The target is a phospholipase A2 from Circular genetic element sp., and the sequence used here may be one domain of the protein.

Target sequence: MHLFTLLWYNLKFSLHEVFRLVAIHGRWCGPNWTDGRAISARDYKLQGGDFKGSCVDSLDCACREHDKGCSGKSGCSAAADRKLAAKAQWIALTNPKLRSVAQVIASGIALASLTRSR

The starting design is a 77-residue minibinder with three helices: MSLEEQYEFLKKMLYYLVHRVYENEEDDEEEREEKKKRGIKIVEMLKSIVKNNLDVNDPIVKKMLEFADEVIEYLKQ

Predicted structure:
Amino acid sequence: MHLFTLLWYNLKFSLHEVFRLVAIHGRWCGPNWTDGRAISARDYKLQGGDFKGSCVDSLDCACREHDKGCSGKSGCSAAADRKLAAKAQWIALTNPKLRSVAQVIASGIALASLTRSR
Amino acid sequence: MSLEEQYEFLKKMLYYLVHRVYENEEDDEEEREEKKKRGIKIVEMLKSIVKNNLDVNDPIVKKMLEFADEVIEYLKQ
Repeated sequence: MHLFTLLWYNLKFSLHEVFRLVAIHGRWCGPNWTDGRAISARDYKLQGGDFKGSCVDSLDCACREHDKGCSGKSGCSAAADRKLAAKAQWIALTNPKLRSVAQVIASGIALASLTRSR
Repeated sequence: MSLEEQYEFLKKMLYYLVHRVYENEEDDEEEREEKKKRGIKIVEMLKSIVKNNLDVNDPIVKKMLEFADEVIEYLKQ
């Protein structure tokens, strides 16, 4: 059992809250949310996933592309993060229906990218 | 945005942060520890923002700060 899984369990998130943290939007947007399943993009690829499953909208398609770029052993590249953040920011500016969830995605990716040593 | 919505937003952001610290399987021990240290500094900064901008006596704000402390403790392991 992975140590970060134990942390989430010990933080006493309800089952409902856990689903909300994983599946932020659509089928591809969220950490460990890949093709509608609560698995990493890495594990999805290792199980034979091809990243050709459907998207529910343009933001979700941007997240699918990002998951594909994060599916290797090294995880997400700076380029993949910048691309999703830029697409999500553009969607937030141009699509009122997606604005708030696109802002969550752009902000979350931007914040997480700050852990990168370089 | 309500305090409850801000708490949900904070939880999502910190989940992204923690996931990113551990996602790179090719990190050696030094690289992983550096990411943990950076993650802790980021969470400490977010705690300061919460304390400076929200009512620390509000039960929801207390939950925000408690959750942030739990994330810091997790990253210290």

The site is a largely nonpolar surface formed by target helices near Trp8 and from Val104 to Thr115, together with loops carrying Pro31, Lys73 and Arg116. The binder meets it mainly through its first helix. All structures and binding effects described here are computed predictions, and none has been measured. Each design is compared with the baseline, the best design up to that point.

Q: What does V18A, in the binder's first helix, do?

A: Predicted binding is about the same. Val18 only grazes the target's Trp8, and alanine makes no lasting contact, so there seems to be little to lose in this pose. The starting design remains the baseline.

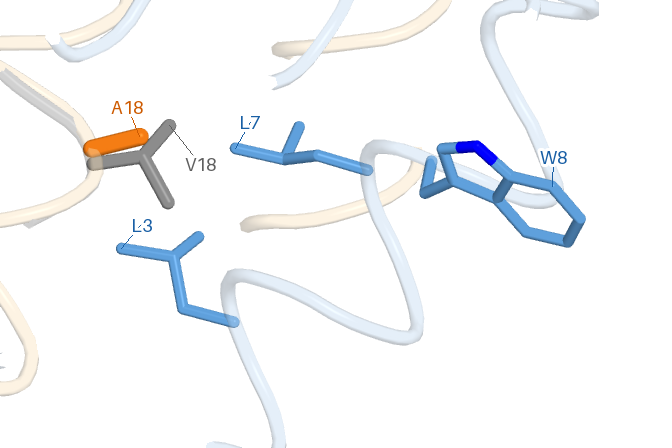
V18A beside target Leu3, Leu7 and Trp8, with the old side chain gray, the new one orange and target residues blue. Throughout, dashed lines are the polar contacts of just the one model drawn; only those that persist from model to model count as bonds in the text.

Q: What happens with Y15R, in the same helix?

A: The modelled interface deteriorates. Tyr15 lies against the target's Trp8, Leu21, Val22 and Pro31 and hydrogen-bonds to Asn32. With arginine, the binder cannot be placed reliably. A flexible, charged side chain is probably a poor replacement for a ring in these nonpolar surroundings, and Tyr15 stays.

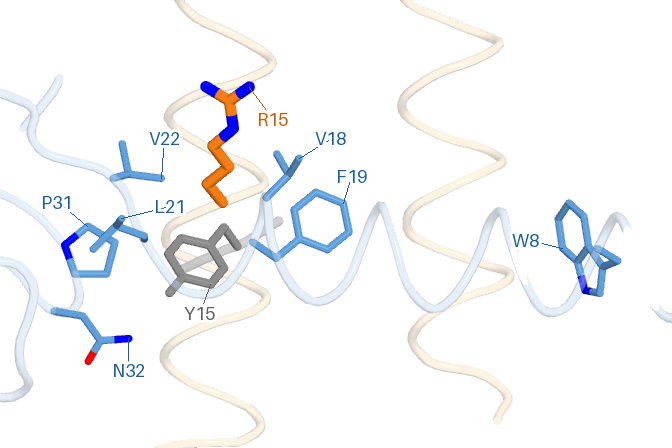
Y15R among target residues including Trp8, Leu21, Val22, Pro31 and Asn32.

Q: How does E70S, in the binder's third helix, fare?

A: The model sees no real difference. Glu70 brushes the target's Leu11, and serine brushes Leu15 instead. The binder's Tyr15 gains a contact with target Val18, but the baseline is unchanged.

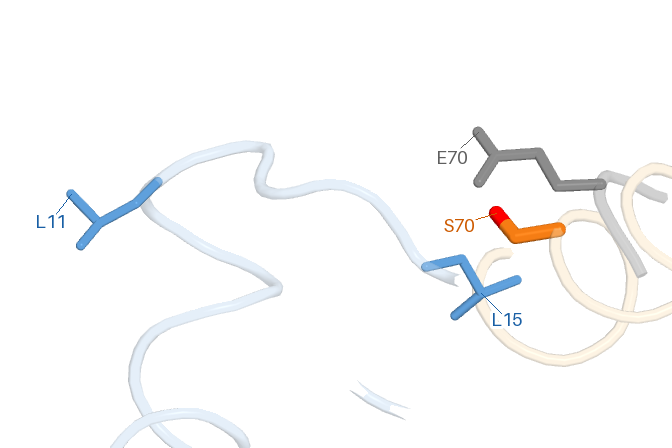
E70S with target Leu11 and Leu15.

Q: What follows from R20V, late in the first helix?

A: It is predicted to strengthen binding. Arg20 rests on the target's Cys76 and Ala112 and forms a salt bridge with Asp81, but it also sits close to the positive Arg116. Valine packs against both Ala112 and Arg116. The binder's Glu23 now pairs with Arg116, and its Arg38 hydrogen-bonds to the backbone of target Thr115.

Relief of charge repulsion plausibly outweighs the loss of the Asp81 bridge, the contact of binder Leu17 with Thr115 and the hydrogen bond from binder His19 to Asn32. R20V enters the baseline.

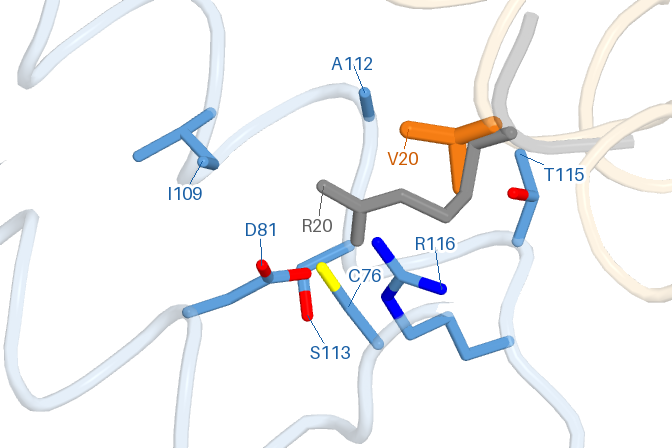
R20V near target Cys76, Asp81, Ala112 and Arg116.

Q: What is the effect of E73L, in the third helix?

A: This design is less likely to bind, by the model, and is dropped. Neither side chain touches the target consistently. Elsewhere, the binder's Tyr16 trades target Ile24 for Ala112, and its Tyr74 gains Leu7. These contacts do not clearly explain the decline.

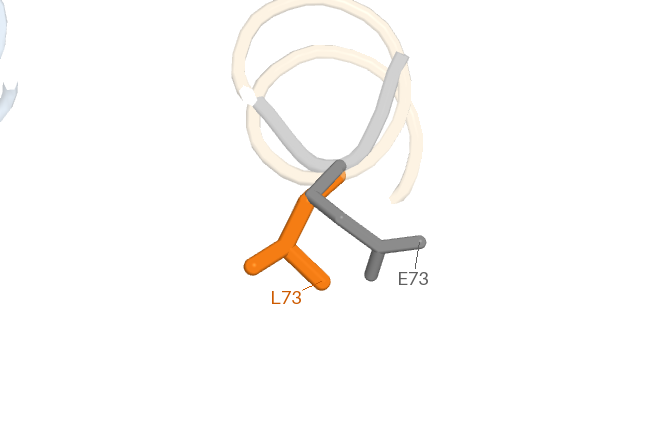
E73L, with no target residue close enough to be drawn.

Q: What about F9H, early in the first helix?

A: The modelled interface improves. Phe9 packs against the target's Val104. Histidine keeps that contact and adds a hydrogen bond to Ser107, so a ring with polar atoms appears to suit a spot where a nonpolar side chain adjoins a hydroxyl. The baseline now carries R20V and F9H.

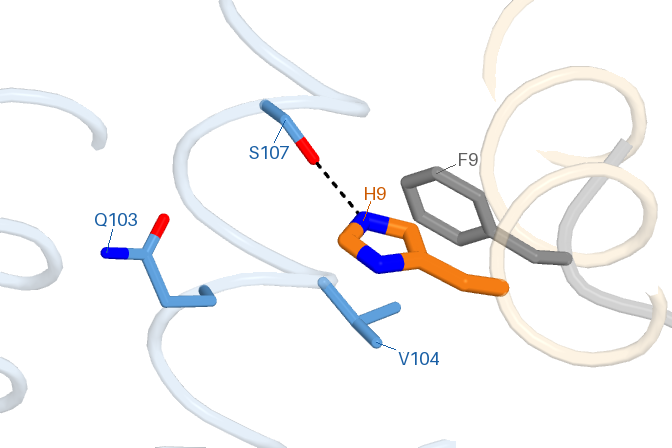
F9H with target Gln103, Val104 and Ser107.

Q: What do K12R and Y16R, both in the first helix, do together?

A: Predicted binding is much weaker, and the pair is discarded. Lys12 lies against the target's Ile24 and Val104, while Tyr16 fits among Ile24, Gly30, Pro31, Gly108 and Ile109. The variant has no dependable pose. Putting a charge into the tyrosine's nonpolar niche is a likely cause, but neither substitution is tested alone.

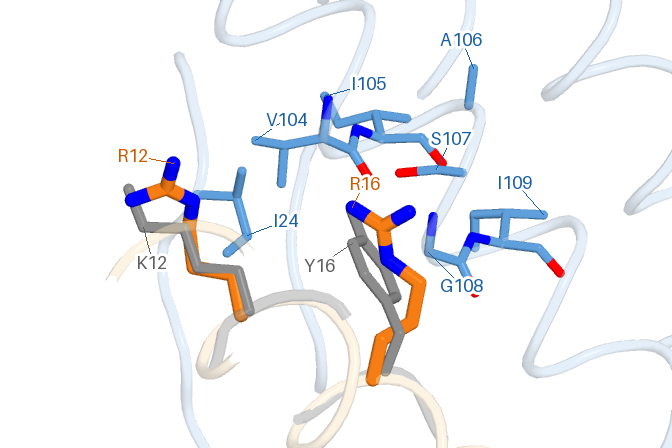
K12R and Y16R laid onto the earlier design's pose, near target Ile24, Val104, Gly108 and Ile109.

Q: How does the first helix respond to H19V with V20Q?

A: The modelled interface deteriorates sharply. His19 rests on the target's Pro31, and Val20 on Ala112 and Arg116. After the change, the model cannot settle on a placement. Losing the ring against proline could matter, as could a longer, polar side chain at position 20, and the two cannot be separated here. The baseline stands.

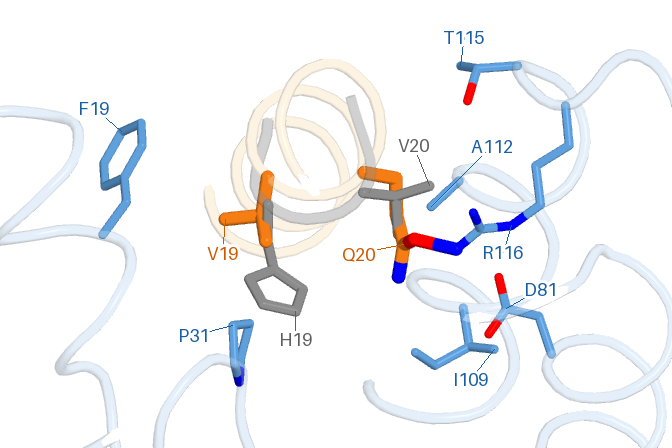
H19V and V20Q near target Pro31, Ala112 and Arg116.

Q: What does R38V do in the binder's second helix?

A: It is predicted to weaken binding greatly. Arg38 packs against the target's Thr115 and hydrogen-bonds to the backbone of Thr115 and Arg116. Valine keeps the packing but has no side-chain donor, which suggests that those hydrogen bonds are the arginine's main contribution. Arg38 is retained.

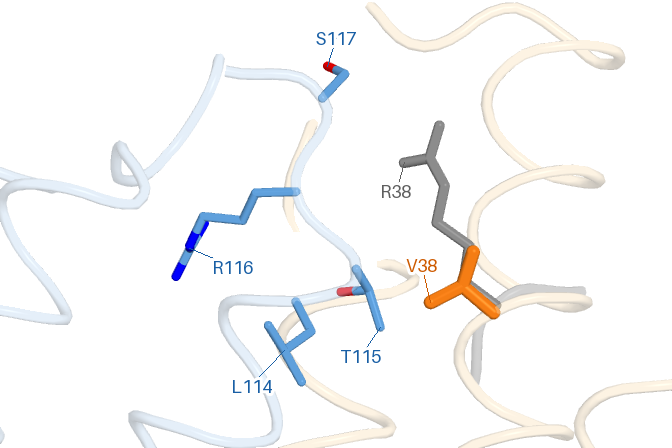
R38V beside target Leu114, Thr115, Arg116 and Ser117.

Q: How does Y15K compare with the baseline?

A: Predicted binding is weaker. In this baseline, Tyr15 rests on the target's Val22. Lysine touches Val22 and Phe19, and the binder's Val71 also reaches Phe19, so lost contacts do not account for the result. As with arginine, the likely problem is a charge replacing an aromatic ring on a nonpolar patch. Tyr15 stays.

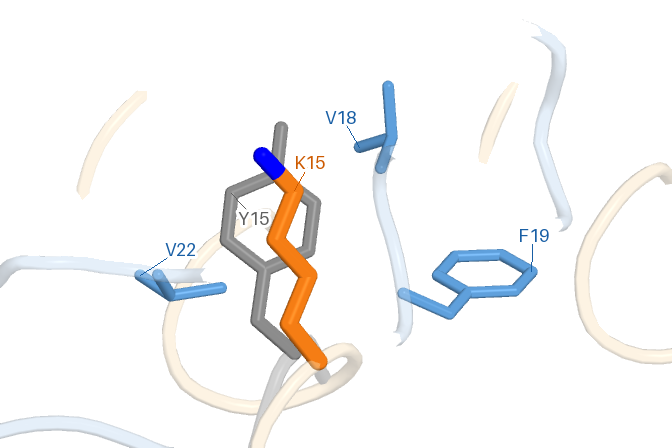
Y15K with target Val18, Phe19 and Val22.

Q: What comes of E70M, in the third helix?

A: Predicted binding hardly moves. Glu70 now lies against the target's Trp8, whereas methionine finds no stable partner. The binder's Leu17 picks up target Ala112, and the baseline stays as it is.

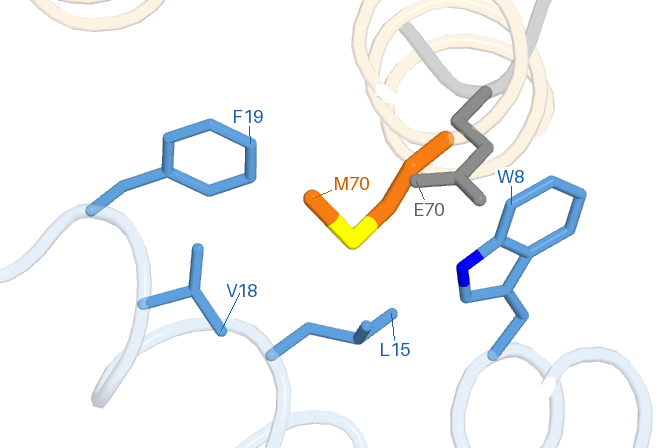
E70M near target Trp8, Leu15, Val18 and Phe19.

Q: And E70K, which reverses the charge there?

A: The design is about as likely to bind, by the model, and is not adopted. Lysine also gives up target Trp8, and binder Leu17 again meets Ala112. Charge at this position seems to matter little.

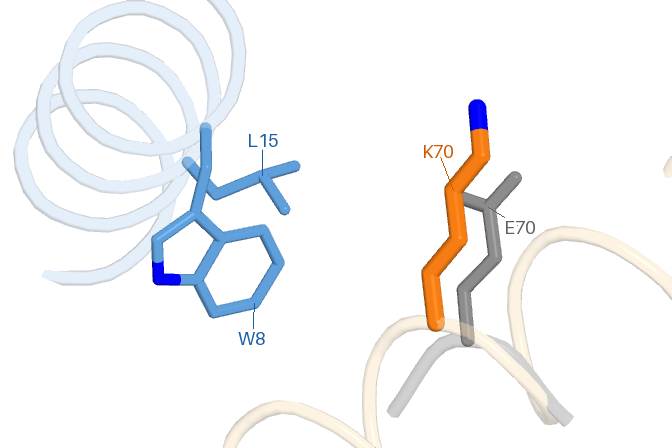
E70K with target Trp8 and Leu15.

Q: What does E70L do at the same position?

A: The modelled interface is no better or worse. Leucine keeps the target's Trp8 and adds Leu11 and Leu15, while binder Leu17 gains Ala112. The chemistry matches, yet extra nonpolar contact does not guarantee a predicted gain. Glu70 remains in the baseline.

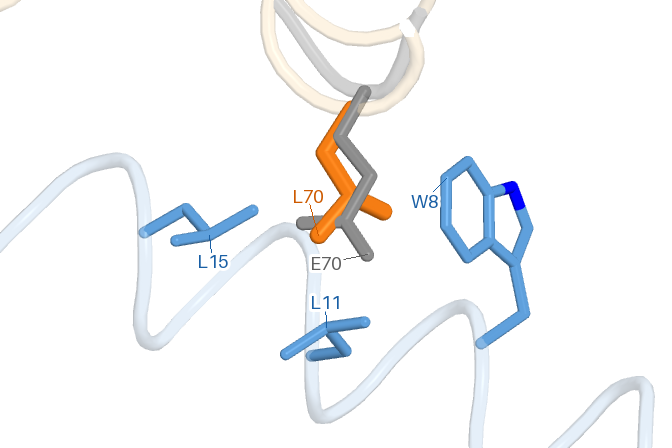
E70L with target Trp8, Leu11 and Leu15.

Q: What is the result of K35R, in the second helix?

A: The substitution is predicted to weaken binding and is set aside. Lys35 skims the target's Thr115 and Ser117, while arginine settles against Thr115. Binder Glu26 gains a salt bridge with Arg42 and binder Val71 reaches Phe19, but the binder's Arg38 loses its hydrogen bond to the Arg116 backbone. The new arginine may disturb its neighbour, which would agree with R38V.

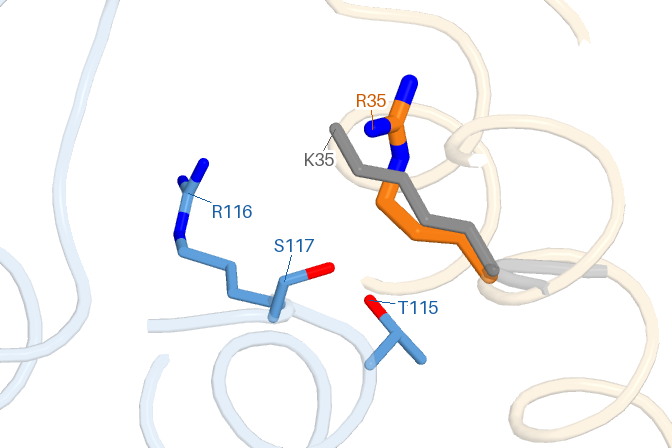
K35R beside target Thr115, Arg116 and Ser117.

Q: What happens when V18S, in the first helix, is combined with F67L, in the third?

A: The design is far less likely to bind, by the model, and neither substitution is kept. The binder's Val18 and Phe67 have no persistent target contact in this baseline. Ser18 touches target Phe19, Leu67 touches nothing steadily, and binder Tyr15 gains target Val18. The contacts leave the drop unexplained, though poorer packing within the binder is a possibility.

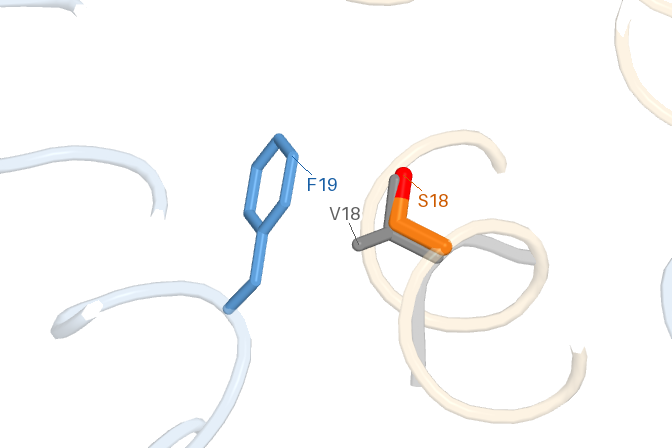
V18S with target Phe19.

Q: What do M45R, in the second helix, and E73D, in the third, change?

A: Predicted binding stays level, as does the baseline. Met45 has only a glancing contact with the target's Leu111, which arginine loses, and position 73 stays clear of the target. Binder Leu17 gains Ala112. Both substitutions lie outside the main contact area, which may be why the pair is tolerated.

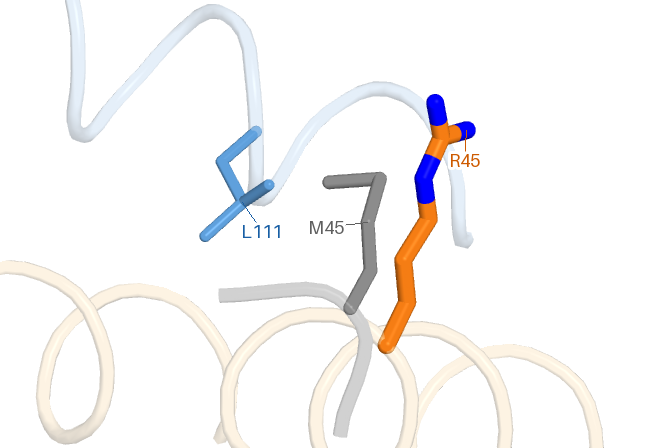
M45R with target Leu111.

Q: How does E23D, at the end of the first helix, fare alongside E70I, in the third?

A: The modelled interface improves greatly. Asp23 keeps the salt bridge that Glu23 makes with the target's Arg116, using a shorter side chain. Ile70 gives up the glutamate's contact with target Trp8 and only grazes Val18. The pose shifts: binder Leu14 meets target Phe19, and binder Tyr15 gains Leu15 and a hydrogen bond to the Leu21 backbone.

The gain may come from this reseating against the nonpolar patch, but neither substitution can be credited alone. Both enter the baseline.

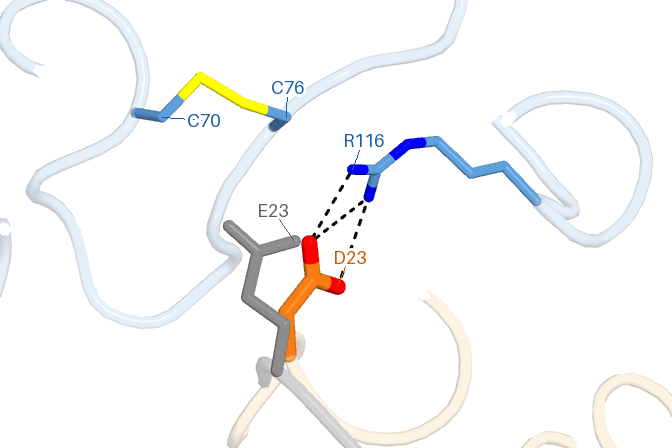
E23D with target Cys70, Cys76 and Arg116.

The best design overall carries F9H, R20V, E23D and E70I. Its predicted binding is much stronger than the starting design's, and its interface is modelled with confidence.

Final sequence: MSLEEQYEHLKKMLYYLVHVVYDNEEDDEEEREEKKKRGIKIVEMLKSIVKNNLDVNDPIVKKMLEFADIVIEYLKQ

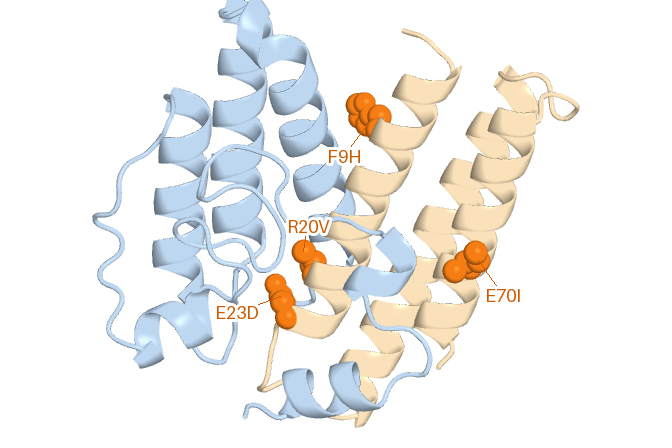
The final complex, with the target pale blue, the binder pale orange and side chains that differ from the start as orange spheres.

The predictions favor a binder whose first helix covers the target's nonpolar surface. Tyr15 supplies a ring against target Leu15, Phe19, Leu21, Val22, Ile24 and Pro31, along with hydrogen bonds to the backbone. Tyr16 fills the niche between Pro31 and Ile109, and Met13 covers Leu111. The binder's Leu14, Val18, Phe67 and Val71 gather around target Phe19, although their separate contributions in this pose are untested.

At the edges, the predictions favor matched polar groups: histidine at binder position 9 for target Ser107, an acid at 23 for Arg116, and arginine at 38 for the backbone around Thr115. Position 20 does best with a small nonpolar residue against Ala112 and Arg116, while position 70 tolerates varied side chains.

They disfavor a positive charge at binder position 15 or 20, valine at 38, arginine at 35 and leucine at 73. The pairs K12R with Y16R, H19V with V20Q, and V18S with F67L are also best avoided, though the blame within each is unresolved.